Reshaping a minibinder for a bacterial TPR domain protein

The starting design is a 69-residue minibinder that lays its first and fourth helices against a largely helical target, while a loop reaches a neighbouring patch. The target is an ancillary SecYEG translocon subunit/cell division coordinator CpoB TPR domain-containing protein from unclassified Paracoccaceae, or possibly one domain of it.

Target sequence: MSNTDSFIDEVSEEIRREKLFKTFRKYGWIGVALVVIVVGGTGYREYSRAAEKTASETFGSSVLEALQENDPSARVAQLDTISAPNASAGAMIAMLQAAELASDKDGAGAAAKLEAAAVSGNLDQMYRDILNFKRLTVAESGIDAGARRMGFEQLATPGNPLRLLAEEQLALLDLASGDSATAVNRLSMILEDAELTQGLRQRAGQLMIALGQDPNGQ

Starting binder: MDFLEALKIIFAGNPALKKVFEKLMKTYGRTYPFGDEGEKPILKILEETKDVSETEKEQVKRIFKVFFF

Modelled complex:
């Protein structure tokens, strides 16, 4: 056994140990800083999560409590007292209030609630389209057939998730105006559409039968 | 985002309804059907979810009717 081999191994190990120690001392504060950043970031995220959860639970409880009121006007009034945490939650309150107003024979009030919500602040376009769709369907709203047709035509555009539902409404407007030939053509195009859903297939098919047509094209 | 995120907010305050929402999201996620196709799935989920009172079932049906039907 050569002492030279032992000496070389011993020196090599000492040099490795010294480099590691210098690295820890030089960069150790970076490790501490990273721990502080992770702990601080986790703490901030957890605080933000708790605040959002509390606001959401308060809003949700308030909505559910309001819906337990005995009559439509009380439900509308109680819903009016709720502060929505964001525009989407505000749109949901407006839709709930509009349904109560419509059931209480106030179609004009229902449509006004939906319109006011649809033009509000930072509302996603999908929510605006749903609010406008519902506004245009409100019975006894005072919205005339021409305005309804224009509104549904704007919703019946390629890429809009409400497109076929708007086409169904346009078919109903055709029937209401006495133009059953146009309505049948529109329903036929709905029934051939690649994006057709099962529910709309059933409704459009049954409407075609009521019009004396074969929904299967026979 | 769609109405499912907003429903999450409404249901957050009730443990039984939170379970209903979680089951909805597990089964459908962002593909939950709009319109009358949504009625059958929510009725089925309400029947399958334990500890949902009849009052709570009626609240869910009313909310879904307003938002999806």

Binder residues F3, A6, I10, V66 and F67 cover a hydrophobic surface around target M92 and M95. In the loop, binder D36 forms a salt bridge with target R203. Every structure and outcome here is computed, with no binding measurements involved. Each variant is built on the best design so far, the baseline, and compared with it.

1. What does D36S do in the binder's loop? Predicted affinity is about unchanged, so the baseline stays. Serine gives up the salt bridge to target R203 and contact with target G199, but hydrogen-bonds to target T197. One polar interaction may make up for the other.

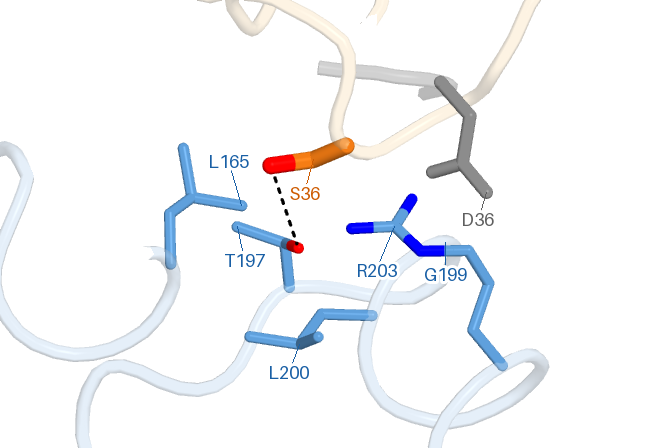
D36S near target T197, G199 and R203, with the old side chain gray, the new one orange and target residues blue. Each close-up shows one of several predicted models, with close polar atoms joined by dashes; the text counts only contacts that most of the models share.

2. Does I9V, in helix 1, make a difference? Predicted affinity holds level, and isoleucine stays. Valine is a carbon smaller yet still rests against target S56 and F59, which suggests that either branched side chain is enough.

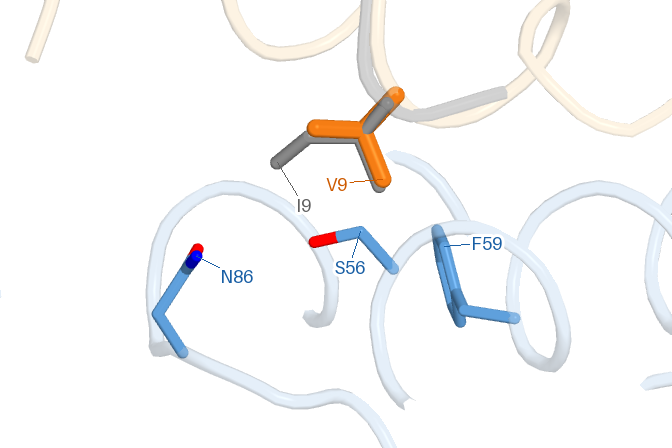
I9V beside target S56, F59 and N86.

3. What about reversing a charge near the N-terminus with D2K? This variant is expected to be a stronger binder and becomes the baseline. The backbone hydrogen bond from binder position 2 to target Y127 disappears, and lysine only grazes target D124 and Y127. A positive charge may suit the acidic target D124, but the contacts alone do not explain the gain.

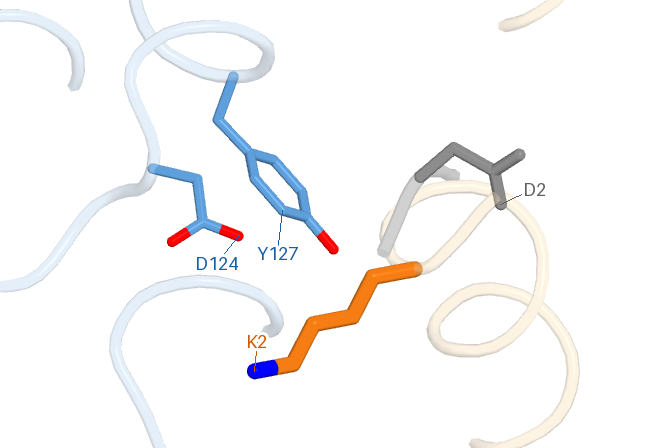
D2K with target D124 and Y127.

4. How does the loop take P33N? Predicted affinity falls sharply. Proline lies against target M126 and L162, whereas asparagine only brushes target T197. The whole binder shifts, and its D36 loses the salt bridge to target R203. Proline's ring probably supplies both a nonpolar surface and a constraint on loop shape.

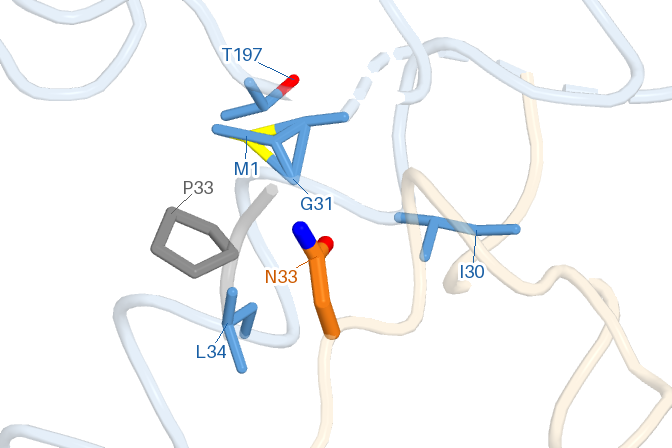
P33N, with the old binder laid onto the new pose, and target M1, I30, G31, L34 and T197.

5. And an aromatic ring at the same spot, P33F? The variant is expected to be a weaker binder. Phenylalanine loses the contacts with target M126 and L162 and finds no lasting replacement. With both a polar and a hydrophobic substitute falling short, proline's geometry seems to be what counts.

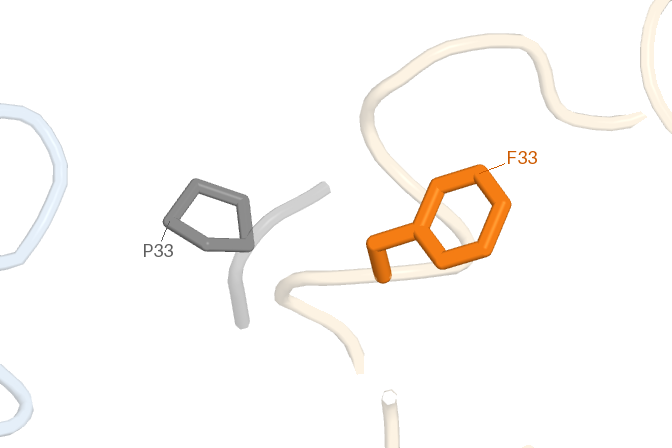
P33F, with the old binder laid onto the new pose.

6. What comes of V66M in helix 4? Predicted affinity falls. Methionine keeps valine's contacts with target M95, L96 and K134 and also reaches target M92. Elsewhere, though, binder F3 leaves target Y127, and binder R62 loses a salt bridge to target E100. The longer side chain may unsettle its neighbours.

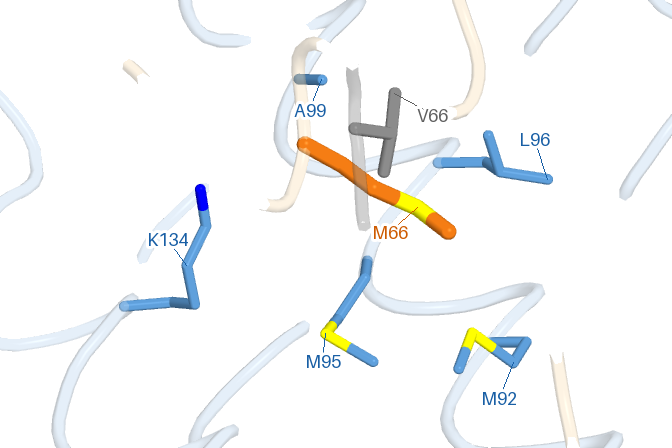
V66M among target M92, M95, L96, A99 and K134.

7. How does Q59W, also in helix 4, fare? It is expected to give a weaker binder. Tryptophan touches target L64 and Q68 but loses glutamine's hydrogen bond to the backbone of target L64. The bulky ring may fit too poorly to repay that loss.

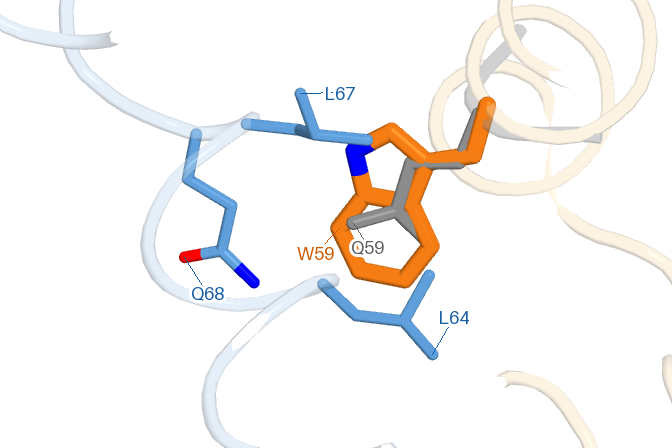
Q59W next to target L64, L67 and Q68.

8. What if D36N removes a loop charge while keeping the shape? Predicted affinity falls. In this baseline, aspartate hydrogen-bonds to target T197 and the backbone of target G199, and pairs with target R203. Asparagine trades those bonds for contact with target L165 and a backbone hydrogen bond with target L200. Since serine was tolerated earlier, charge alone is an unlikely explanation; the bond to target T197, which serine makes, may matter.

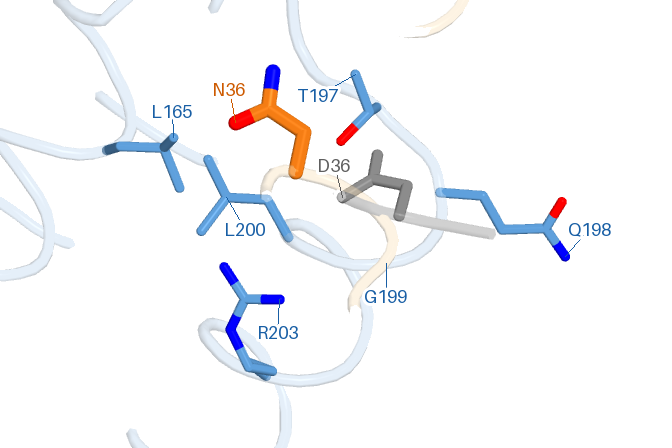
D36N with target L165, T197, G199, L200 and R203.

9. What happens with F11V in helix 1? Predicted affinity falls steeply, and the binder can no longer be placed reliably on the target. Phenylalanine only skims target L64, so direct contact does not account for this. The ring may instead support the binder's own fold.

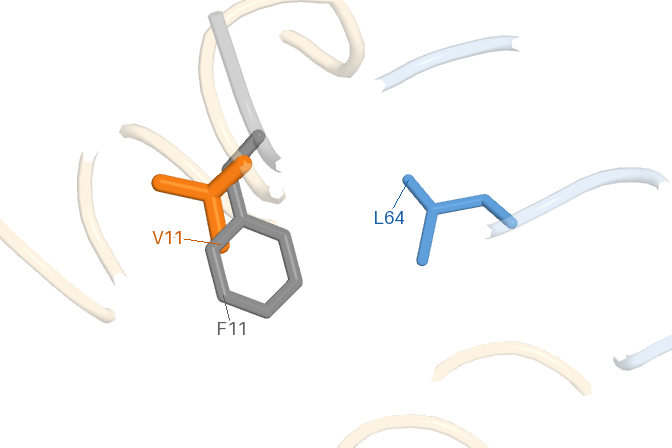
F11V near target L64.

10. What does the combination F3L/F34K/F67A do? It is expected to be a far weaker binder, with no dependable bound arrangement. In the baseline, binder F3 meets target M95, Y127 and I130; binder F34, in the loop, meets target L165 and T197; and binder F67 meets target M92, M95 and L96. Removing so much aromatic surface probably undermines the interface, though no single swap can be blamed.

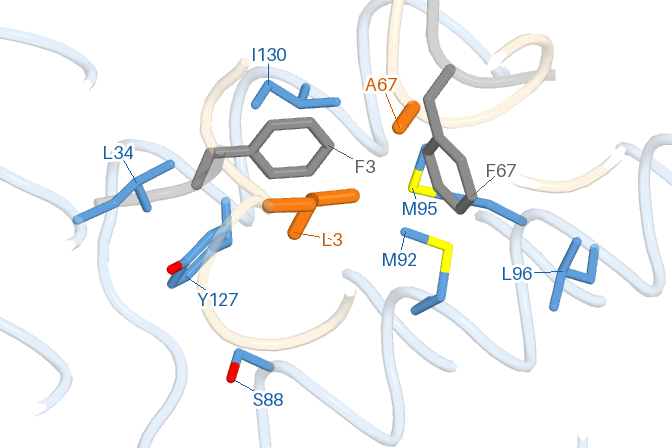
F3L and F67A, with target residues including M92, M95, L96, Y127 and I130.

11. How does F67L, alone in helix 4, compare? Predicted affinity falls. Leucine still reaches target M92 and M95 but loses target L96, and binder D36 loses its hydrogen bond to target T197. The broader phenylalanine seems to cover this hydrophobic patch better.

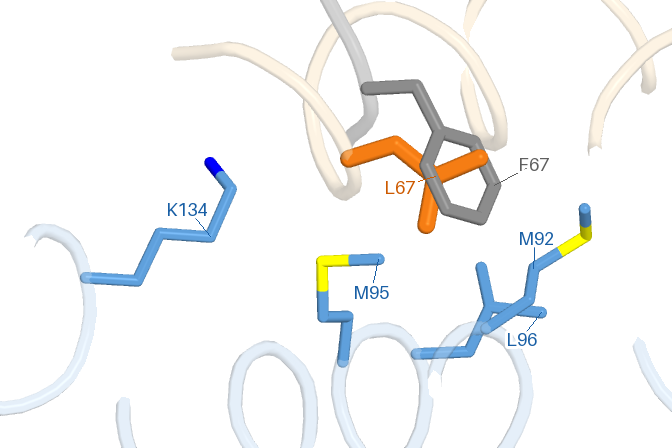
F67L with target M92, M95, L96 and K134.

12. What is the effect of R62W in helix 4? Predicted affinity stays about the same, and arginine is retained. Arginine bonds to the backbone of target L67 and pairs with target E100, but sits near the like charge of target R75. Tryptophan leans on target A99 and hydrogen-bonds to target E100. Relief from repulsion may offset the lost salt bridge.

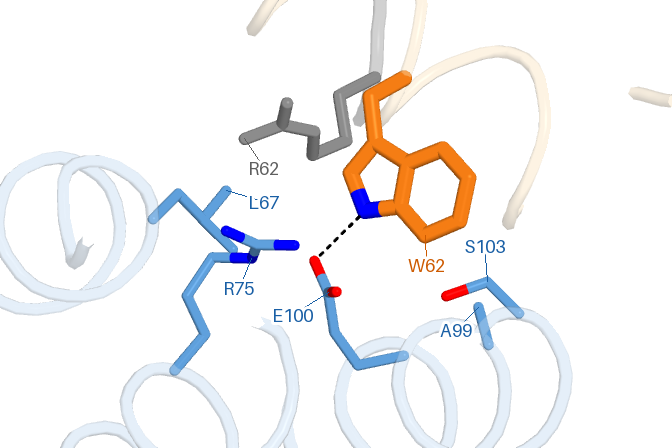
R62W among target L67, R75, A99 and E100.

13. What follows from putting an acid in helix 1 with A6D? Predicted affinity rises, and the swap joins D2K in the baseline. Alanine touches target M92, while aspartate hydrogen-bonds to target Y127, and binder I10 picks up contact with target M92. A carboxylate is a good partner for a tyrosine hydroxyl, which plausibly explains the gain.

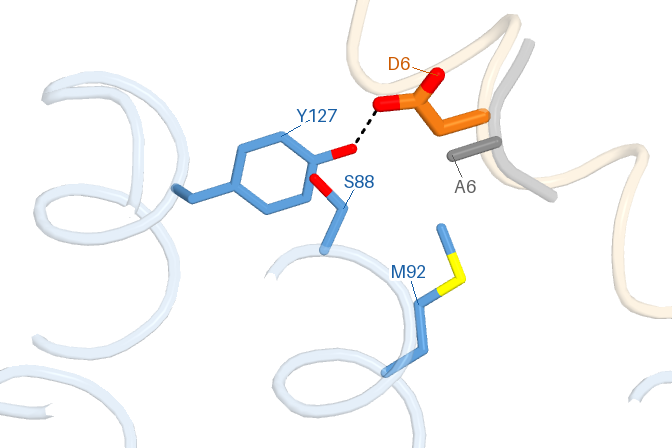
A6D with target S88, M92 and Y127.

14. How does Y32E/Q59L/F69L, spanning the loop, helix 4 and the C-terminus, turn out? It is expected to be a stronger binder, and all three swaps are kept. Binder E32 gives up tyrosine's contacts with target P161 and L162. Binder L59 exchanges the hydrogen bond to target L64 for contact with target L67 and Q68, so that bond appears dispensable. Binder L69 keeps target F133 and L165 and adds target I130 and K134. Better nonpolar fit may be responsible, but the contributions cannot be separated.

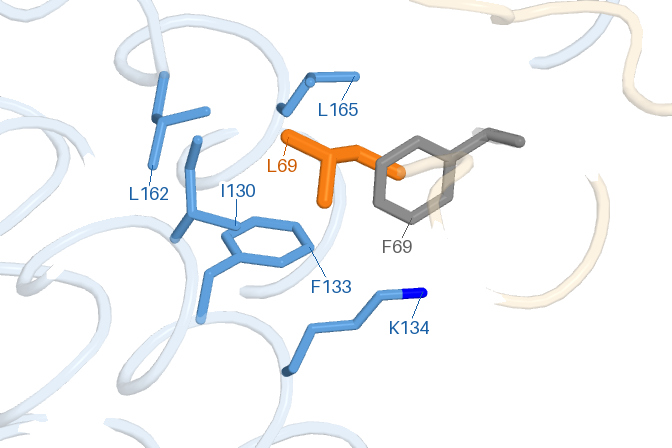
F69L, with the old binder laid onto the new pose, and target I130, F133, K134, L162 and L165.

15. What about I9K/A12E/V66A, across helices 1 and 4? Predicted affinity falls, leaving the baseline in place. Binder I9 rests on target S56, F59 and M92, and binder A12 on target S56 and E57, but their charged replacements make only glancing contact. Binder A66 keeps target L96 and K134 while losing target M95 and A99. Thinner packing is a likely cause, though no swap is isolated.

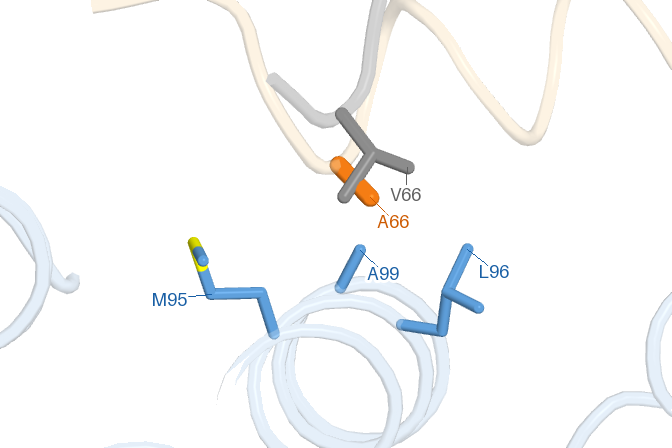
V66A beside target M95, L96 and A99.

The best design is variant 14, which carries D2K/A6D/Y32E/Q59L/F69L and is expected to be a far stronger binder than the start. Its interface is predicted with confidence.

Final binder: MKFLEDLKIIFAGNPALKKVFEKLMKTYGRTEPFGDEGEKPILKILEETKDVSETEKELVKRIFKVFFL

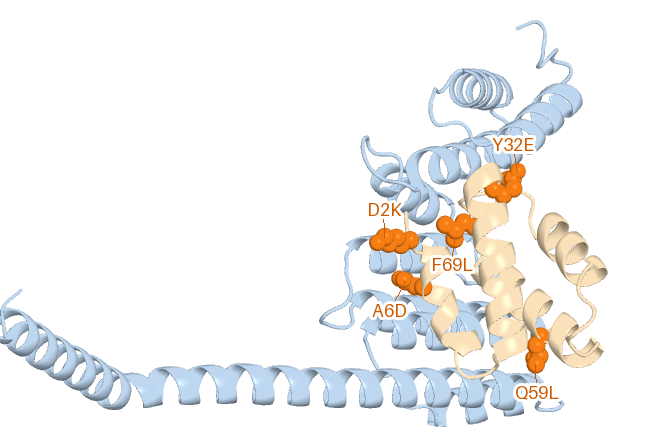
The final complex, with the target pale blue, the binder pale orange and side chains that differ from the start as orange spheres.

So what does this target want? The predictions favor a closely fitted hydrophobic face, with binder F3, I9, I10, V66 and F67 covering the surface around target M92, M95 and L96. On the binder, position 67 prefers phenylalanine to leucine, position 66 prefers valine to methionine, and position 9 accepts isoleucine or valine. Leucines at binder positions 59 and 69 are favored as part of a set with Y32E.

Around that face, the predictions favor lysine at binder position 2, aspartate at position 6 to bond with target Y127, and a side chain at position 36 that can hydrogen-bond to target T197. Binder P33 and F11 are worth keeping, probably for the shape they maintain. The changes to avoid are tryptophan at binder position 59, asparagine at 36, and combinations that replace several hydrophobic contacts with small or charged side chains.